What a DUF1488 protein asks of a nanobody, one mutant at a time

Trp23 is the residue to look at first on this target, a DUF1488 domain-containing protein from Hyphomicrobiales. It is a broad aromatic surface in a neighbourhood full of charge: Lys17, Arg18, Arg21 and Arg78 are basic, Asp14 and Glu30 acidic. A second greasy patch forms around Phe80, with Tyr34 and Met82 close to the same binder loops. A binder here has to serve both characters, greasy and charged.

Target sequence: MMAISFPNTSRSYDPLKRCVRFWGYDSTFEISFYLAEDALQKFSPQPQMDEAVSLSVFDGNRKRIERAAHAAYERQRRSFYMLSKADF

The binder is a nanobody. Its residues are numbered straight along the chain shown, not by an antibody scheme.

Starting nanobody: QVQLQESGGGLVQAGGSLRLSCAVSGSIFNINLMGWYRQAPGKQREFVASITSGGSTNYRDSVKGRFTISRDNAKNTVYLQMNSLKPEDTAVYYCNAEKRKGRRSPDVDDYWGQGTQVTVSS

Predicted starting complex, target first:
Amino acid sequence: MMAISFPNTSRSYDPLKRCVRFWGYDSTFEISFYLAEDALQKFSPQPQMDEAVSLSVFDGNRKRIERAAHAAYERQRRSFYMLSKADF
Amino acid sequence: QVQLQESGGGLVQAGGSLRLSCAVSGSIFNINLMGWYRQAPGKQREFVASITSGGSTNYRDSVKGRFTISRDNAKNTVYLQMNSLKPEDTAVYYCNAEKRKGRRSPDVDDYWGQGTQVTVSS
Repeated sequence: MMAISFPNTSRSYDPLKRCVRFWGYDSTFEISFYLAEDALQKFSPQPQMDEAVSLSVFDGNRKRIERAAHAAYERQRRSFYMLSKADF
Repeated sequence: QVQLQESGGGLVQAGGSLRLSCAVSGSIFNINLMGWYRQAPGKQREFVASITSGGSTNYRDSVKGRFTISRDNAKNTVYLQMNSLKPEDTAVYYCNAEKRKGRRSPDVDDYWGQGTQVTVSS
């Protein structure tokens, strides 16, 4: 049984923080995740990561990202996570 | 509008300590996440630490065990206690507040302070 699920596929890019935000749910509790740019660069090296590229790389790797988010949640229950390349 | 005012930066020798403060005022309803970011000259701004309204914390790996983020809800203030400071911690430290735009929305309204300089000499 998975403690966290990702039924909402929405996500957003933060250019100053250079991350993609997404959310998961443990029952009714909302769990926030940020995916750092270094993880995106690990998935698809680019000379520059603008919004369109960052979201495209995120979308192409969503299942991998959600598995890492699930693993982070299982290891330590929190309401916010910053996922980096080290988490992949 | 949310206003953030940082204080507590300065010059300190390696191994020393500083405590940064971020006073929050204005329309503070729905602030979900507070945090600290830092930016050294010629480098991109980087995450340091965050704390949720419920007290859950996250840290950049390189500061774990040395830095502690905390909050005082009665004073609407967030603190960053920085111990065992190293020259590589030298940067402008920015306080950040996020207000959720709505339930199940990944979008936030971001608010930033003006920054406070931390300089760690060898």

All structures and all verdicts below come from a structure prediction model's view of the interface; nothing was measured in the lab. Each mutant is compared with the running best, which at first is the starting nanobody.

1. Glutamine in place of Glu98 and valine in place of Pro106, both in CDR3. Bottom line on the pair: much poorer predicted binding, so the running best stays. In the running best, Glu98 forms a salt bridge with the target's Lys17 and hydrogen-bonds to Tyr34, while Pro106 rests against Arg11 and Trp23. The mutant has no reliable predicted pose, so its new contacts are unknown. A likely factor is that glutamine has no charge to offer Lys17, though the valine may share the blame.

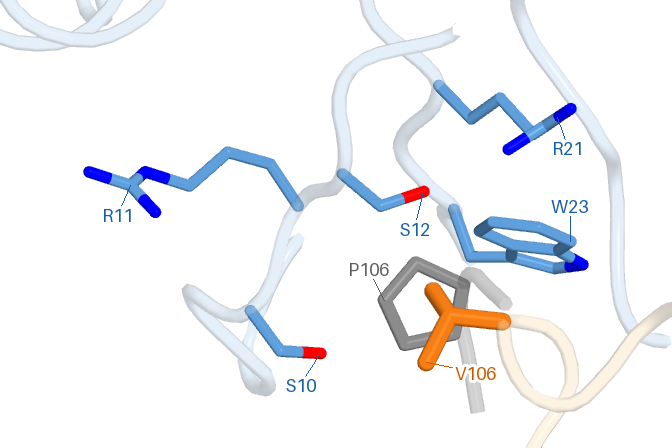
Valine in place of Pro106, laid onto the earlier design's pose, near target residues Arg11 and Trp23; old side chain gray, new one orange, target residues blue. These views use one predicted model apiece and draw its polar contacts as dashes; the discussion ignores those that don't recur across predictions.

2. Arginine in place of Thr52 in CDR2 and tyrosine in place of Ser105 in CDR3. This mutant vs. the running best: weaker, by prediction, and it is dropped. Thr52 only grazes the target's Ser79 and Phe80, and Ser105 only brushes Trp23. The model can't place the mutant with any certainty. Both new side chains are far larger than the old ones, so crowding is a plausible reason, but no contacts are available to confirm it.

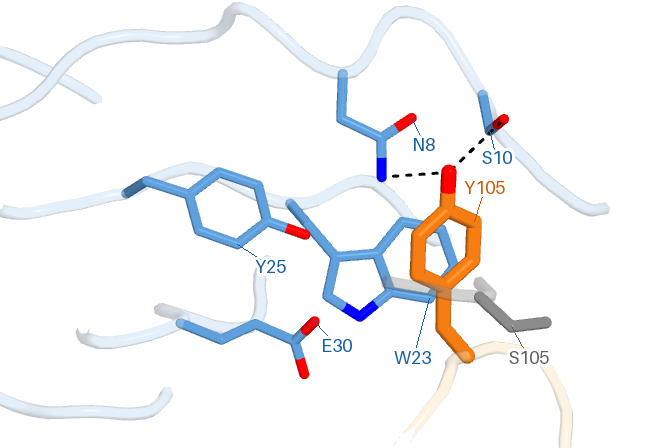
Tyrosine in place of Ser105, with target residues Trp23 and Glu30 among those drawn.

3. Asparagine in place of Glu98 and serine in place of Asp107, both in CDR3. Our model suggests that this pair badly hinders recognition of the target; the running best is unchanged. Glu98 is the partner of Lys17 and Tyr34 described above, and Asp107 hydrogen-bonds to the target's Ser12. Again the predicted pose is too uncertain to read. Asparagine, like glutamine, is neutral, so losing the attraction to Lys17 probably matters, with the serine's part unresolved.

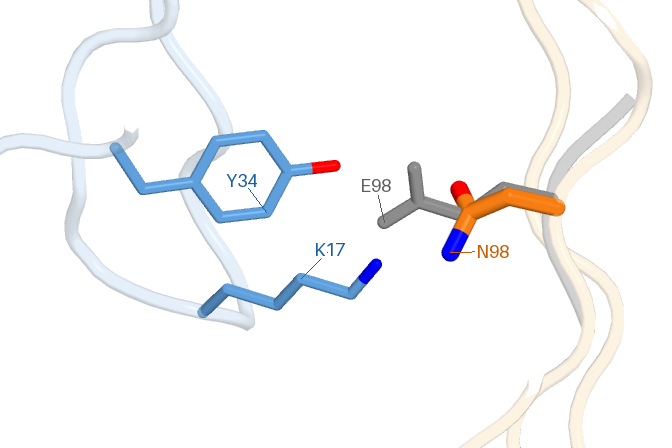
Asparagine in place of Glu98, laid onto the earlier design's pose, with target residues Lys17 and Tyr34.

4. Glutamate in place of Asn96 and histidine in place of Arg100, both in CDR3. Under this pair, the interface with the target is expected to become weaker, and the running best holds. Asn96 hydrogen-bonds to Lys17, and Arg100 forms a salt bridge with Glu30. On paper a glutamate could suit Lys17, but the mutant yields no dependable pose to show whether it does. Histidine is mostly uncharged at neutral pH, so a poorer match for Glu30 is one possible reason.

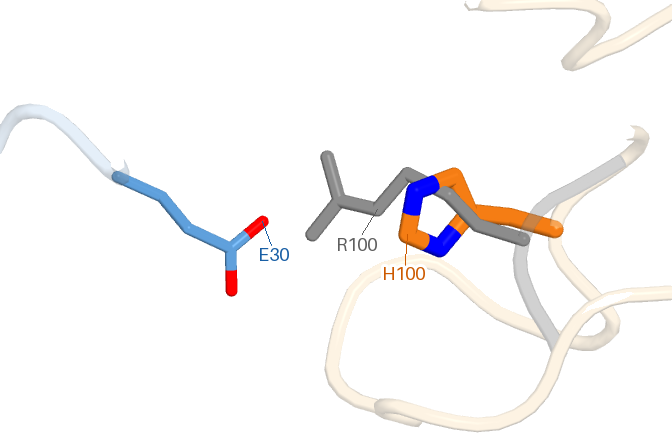
Histidine in place of Arg100, laid onto the earlier design's pose, facing the target's Glu30.

5. Tyrosine in place of Leu33 in CDR1 and isoleucine in place of Ser105 in CDR3. Due to this pair, the interaction is predicted to be undermined, and the running best stays put. Leu33 lies against the target's Phe80, and Ser105 skims Trp23. Where the new side chains end up is unclear, because the pose is not trustworthy. Both are bulkier than what they replace, which may be the trouble; the contacts can't settle it.

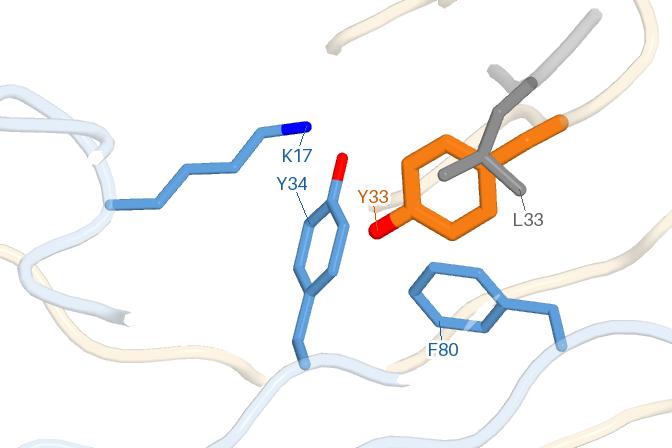
Tyrosine in place of Leu33, with target residues Lys17, Tyr34 and Phe80.

6. Phenylalanine in place of Leu33 in CDR1 and phenylalanine in place of Asn58 in CDR2. Bottom line on the double phenylalanine: much poorer binding, as modelled, and nothing is carried forward. Leu33 covers Phe80; Asn58 also touches Phe80 and hydrogen-bonds to Arg78. No firm pose emerges for the mutant. Phenylalanine's side chain cannot hydrogen-bond, so a lost partner for Arg78 is a reasonable suspicion, but the change at Leu33 is tangled up with it.

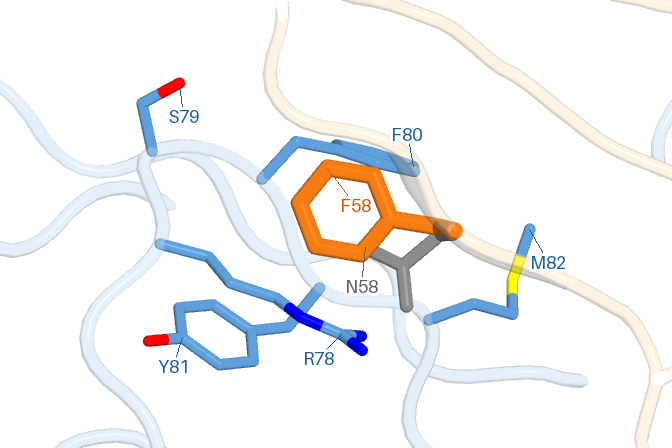
Phenylalanine in place of Asn58, laid onto the earlier design's pose, with target residues Arg78 and Phe80 among those drawn.

7. Glycine in place of Ser50 in CDR2 and phenylalanine in place of Pro106 in CDR3. This mutant vs. the running best: stronger, by prediction, so it becomes the new running best. Residue 50 lightly touches Phe80 before and after. Phe106 keeps the contact with Trp23 but gives up Arg11. Elsewhere the exchange is mixed: Glu98 adds a salt bridge with Arg21 and Ser105 a hydrogen bond to Glu30, while Arg45 loses its backbone hydrogen bond to Arg18, and the salt bridges Arg100–Glu30 and Asp110–Arg21 disappear. An aromatic ring suits Trp23, which may help, but the two substitutions can't be separated.

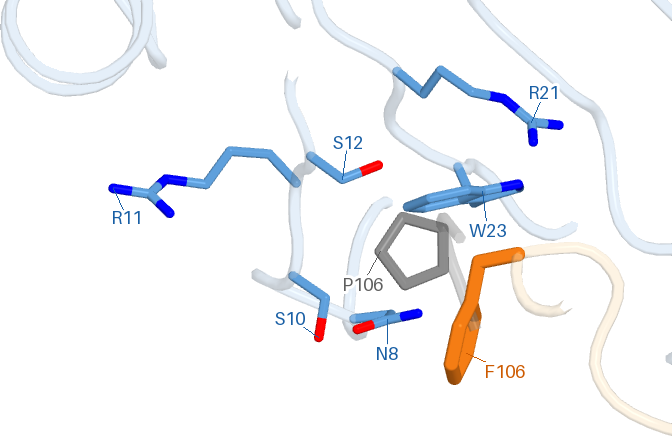
Phenylalanine in place of Pro106, with target residues Arg11 and Trp23 among those drawn.

8. Arginine in place of Gly50 and valine in place of Thr57, both in CDR2. Our model suggests that this pair severely hinders recognition of the target; the running best remains. Gly50 just reaches Phe80, and Thr57 hydrogen-bonds to Arg78 through its backbone. The mutant's pose is too doubtful to interpret. Arginine puts a large positive charge where there was no side chain at all, a likely source of strain next to Phe80.

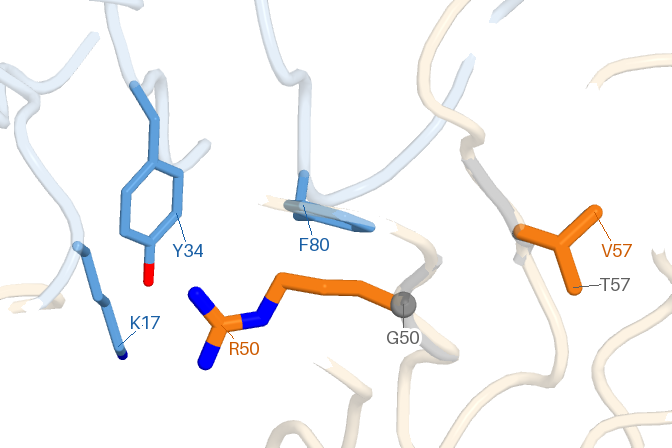
Arginine in place of Gly50 and valine in place of Thr57, laid onto the earlier design's pose, with target residues Lys17, Tyr34 and Phe80.

9. Arginine in place of Thr52 in CDR2 and asparagine in place of Asp110 in CDR3. Under this pair, the interface with the target is predicted to become weaker, and the running best is kept. Thr52 now sits against Phe80; Arg52 keeps that, adds Ser79 and hydrogen-bonds to the target's Ser32. Asp110 has a salt bridge with Lys17 but lies near Asp14, a like charge. Asn110 hydrogen-bonds to both. Perhaps the lost charge pairing with Lys17 outweighs the relief near Asp14, since the contact list otherwise looks richer.

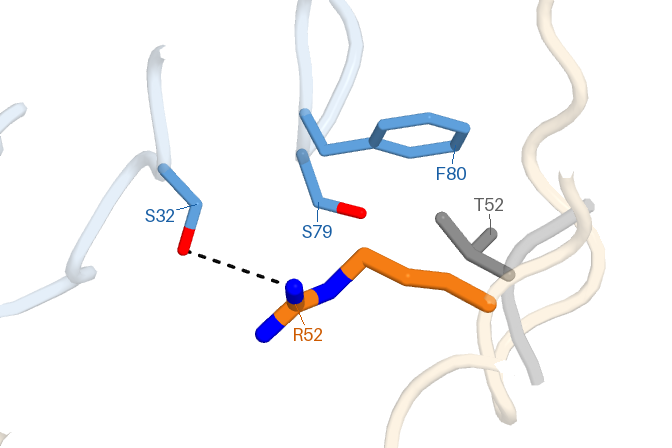
Arginine in place of Thr52, with target residues Ser32, Ser79 and Phe80.

10. Leucine in place of Ser56 and aspartate in place of Asn58, both in CDR2. Due to this pair, the interaction is expected to be undermined, and the running best survives. Ser56 makes only slight contact with Arg78, Ser79 and Phe80; Leu56 leans on Arg78. Asn58 hydrogen-bonds to Arg78 and to the backbone of Phe80. Asp58 gains a salt bridge with Arg78 and still touches Phe80, but its backbone partner is now Met82. Greasy leucine is a poor match for a charged arginine, which may offset the new salt bridge.

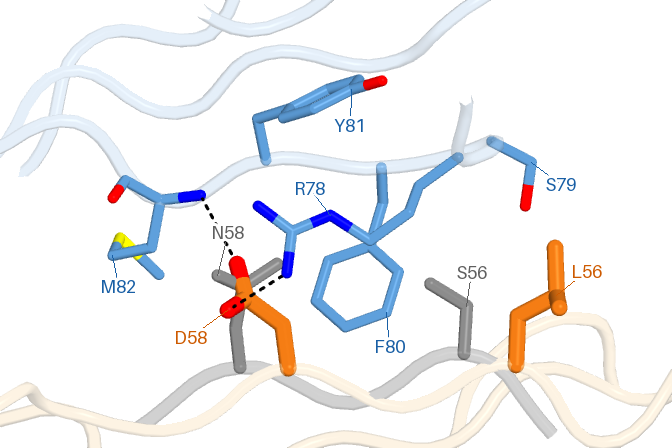
Aspartate in place of Asn58 and leucine in place of Ser56, with target residues Arg78, Phe80 and Met82 among those drawn.

11. Serine in place of Thr52 in CDR2 and glutamine in place of Val108 in CDR3. Bottom line on this mutant: improved binding, as predicted, and it becomes the running best. Ser52 keeps Thr52's contact with Phe80 and adds a hydrogen bond to Ser79. Val108 hardly meets Arg21, whereas Gln108 hydrogen-bonds to it. Asn58 also comes to rest against Arg78. Polar glutamine suits Arg21 better than greasy valine does, a sensible partial reason, though serine may contribute as much.

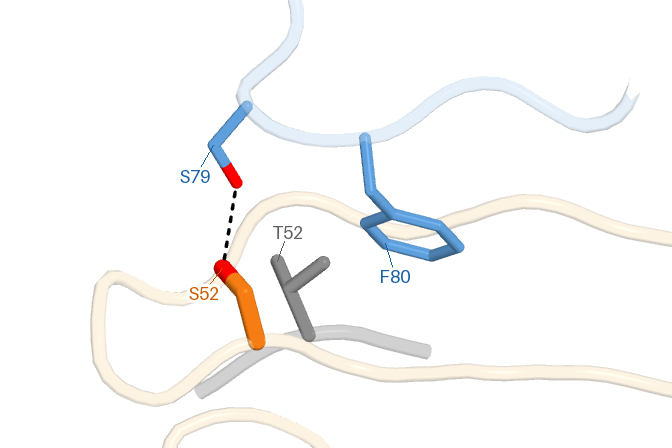
Serine in place of Thr52, with target residues Ser79 and Phe80.

12. Histidine in place of Gly50 in CDR2 and asparagine in place of Ser105 in CDR3. This mutant vs. the running best: weaker, according to the model, so it goes no further. Gly50 has a faint contact with Phe80; His50 has equally faint ones with Tyr34 and Met82. Ser105 lies on Trp23 and hydrogen-bonds to Glu30, but Asn105 keeps only a backbone hydrogen bond to Glu30. In CDR2, Ser52 and Ser56 lose their hydrogen bonds to Ser79, and Asn58 leaves Arg78 as Ser56 moves onto it. The lost contacts with Trp23 and Ser79 probably explain the drop.

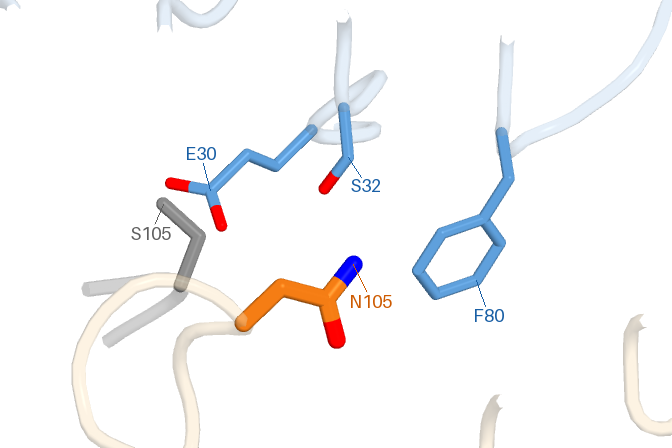
Asparagine in place of Ser105, with the old binder laid onto the new pose and target residues Glu30, Ser32 and Phe80.

13. Tyrosine in place of Asn58 in CDR2 and alanine in place of Phe106 in CDR3. Our model suggests that this pair greatly hinders recognition of the target; the running best stands. Tyr58 keeps Asn58's contacts with Arg78 and Phe80, including the hydrogen bond to Phe80's backbone, and adds Met82. Phe106 touches Ser10 and Trp23; Ala106 retains only Trp23. The whole pose shifts, costing Leu33 its contact with Tyr34, and Ser52 and Ser56 their hydrogen bonds to Ser79. Tyrosine's bulk may drive the shift, but alanine can't be ruled out.

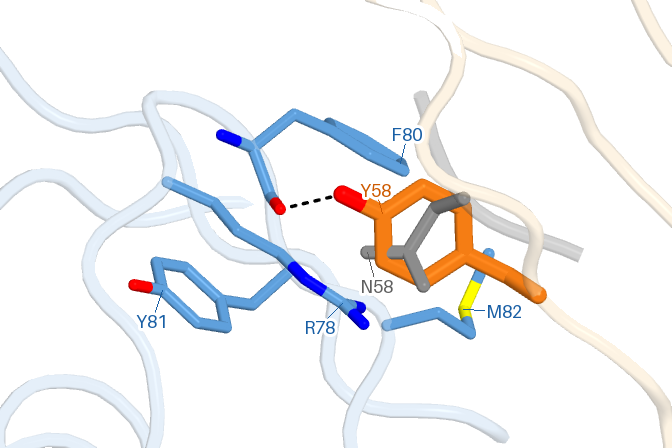
Tyrosine in place of Asn58, with target residues Arg78, Phe80 and Met82 among those drawn.

14. Alanine in place of Ser105 and proline in place of Phe106, both in CDR3. Under this pair, the interface with the target is predicted to become stronger, and the mutant is the new running best. Ala105 stays on Trp23 but swaps the hydrogen bond to Glu30 for a backbone one to Asn8. Pro106 also stays on Trp23 and gives up Ser10. The tally of contacts doesn't clearly explain the gain; a small, nonpolar alanine beside Trp23 is a plausible contributor.

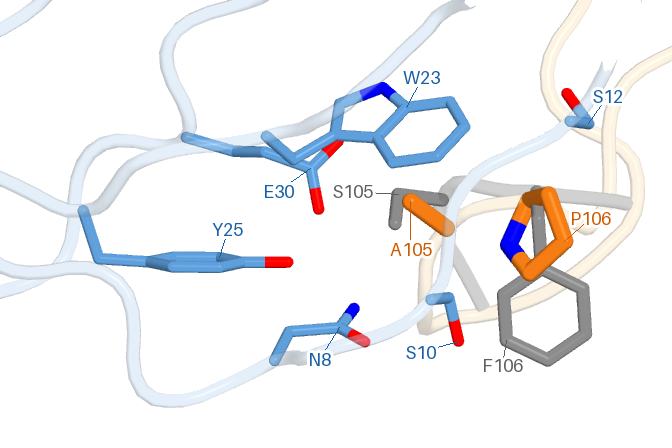
Alanine in place of Ser105 and proline in place of Phe106, with target residues Asn8, Trp23 and Glu30 among those drawn.

15. Valine in place of Leu33 in CDR1 and asparagine in place of Pro106 in CDR3. Due to this pair, the interaction is predicted to be undermined, so the running best stays. Leu33 touches both Tyr34 and Phe80; Val33 reaches only Phe80. Asn106 still lies on Trp23, and Ser56 gains contact with Arg78. Valine is smaller than leucine, which fits the loss of Tyr34, while polar asparagine may also suit Trp23 less well.

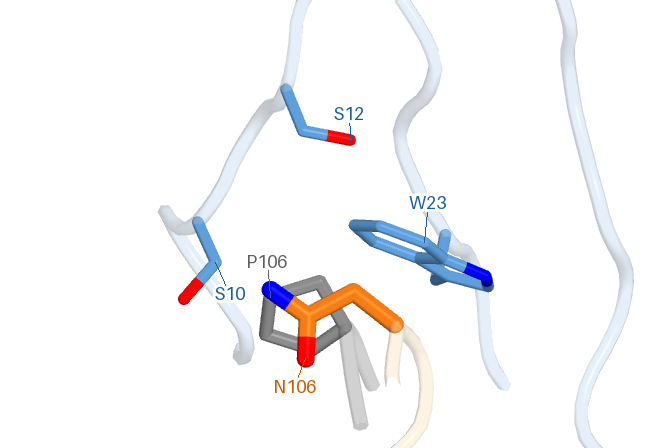
Asparagine in place of Pro106, with target residues Ser10, Ser12 and Trp23.

16. Asparagine in place of Gly50 and threonine in place of Ser56, both in CDR2. Bottom line on this mutant: much poorer predicted binding, and the running best is untouched. Asn50 adds only a weak touch on Met82 to the one on Phe80. Ser56 hydrogen-bonds to the backbone of Ser79; Thr56 gives that up and sits against Arg78. Ser52 also leaves Phe80, and Asn58 leaves Arg78. The losses across CDR2 likely account for the result, but not for which substitution causes them.

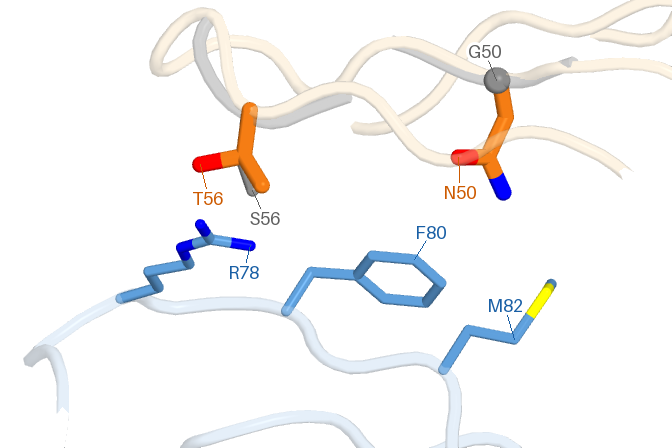
Threonine in place of Ser56 and asparagine in place of Gly50, with the old binder laid onto the new pose and target residues Arg78, Phe80 and Met82.

17. Isoleucine in place of Leu33 in CDR1 and alanine in place of Gly50 in CDR2. This mutant vs. the running best: weaker, the model predicts, and it is set aside. Ile33 keeps both Tyr34 and Phe80, and Ala50 makes fuller contact with Phe80. Ser56 also gains Phe80, while Asn58 trades Arg78 for Met82. Contacts alone don't explain the decline.

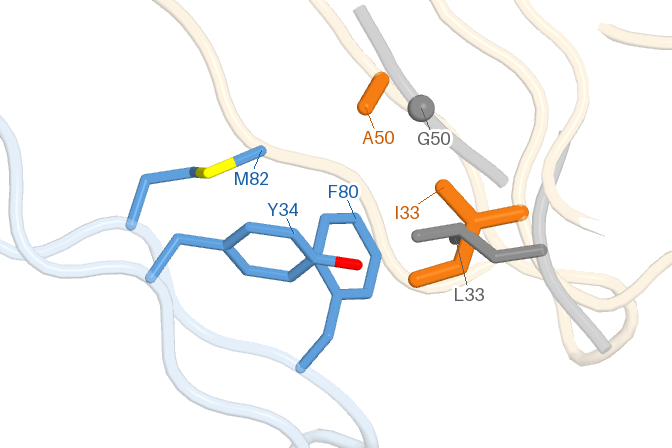
Isoleucine in place of Leu33 and alanine in place of Gly50, with target residues Tyr34, Phe80 and Met82.

The overall best is therefore the mutant from paragraph 14, predicted to bind far more strongly than the starting nanobody. It differs from the start by Gly50, Ser52, Ala105 and Gln108; position 106 is back to proline.

Final nanobody: QVQLQESGGGLVQAGGSLRLSCAVSGSIFNINLMGWYRQAPGKQREFVAGISSGGSTNYRDSVKGRFTISRDNAKNTVYLQMNSLKPEDTAVYYCNAEKRKGRRAPDQDDYWGQGTQVTVSS

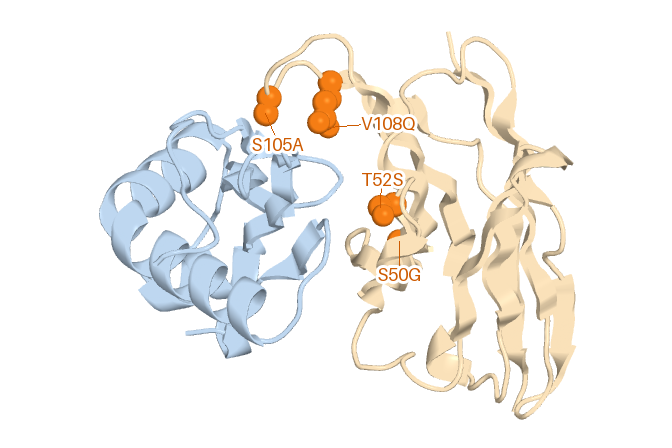
The whole final complex, target pale blue and binder pale orange, with the side chains that differ from the start as orange spheres.

What does this target want from a binder? Every mutant carries two substitutions, so these are leanings of the predictions, not isolated effects.

In CDR3, the predictions favor an acid at 98 for Lys17 and Arg21; both neutral replacements do far worse. Asp110 also pairs with Lys17, and its one neutral replacement does worse. Glutamine at 108 suits Arg21. Against Trp23, position 105 favors something small, with alanine ahead of serine, while tyrosine, isoleucine and asparagine all fare worse. Position 106 is less clear: phenylalanine and proline each appear in an improved mutant, whereas valine, alanine and asparagine do not.

Around Phe80, keep leucine at 33, since tyrosine, phenylalanine, valine and isoleucine all come out weaker. Keep glycine at 50, where every larger side chain tested against it loses. Small, polar serines at 52 and 56 serve Ser79, and asparagine at 58 handles both Phe80 and Arg78.

Avoid bulk at 50, 52 and 105, and avoid giving up the acid that meets Lys17. Don't judge a mutant by its number of contacts either: several gain some and are still predicted to bind less well.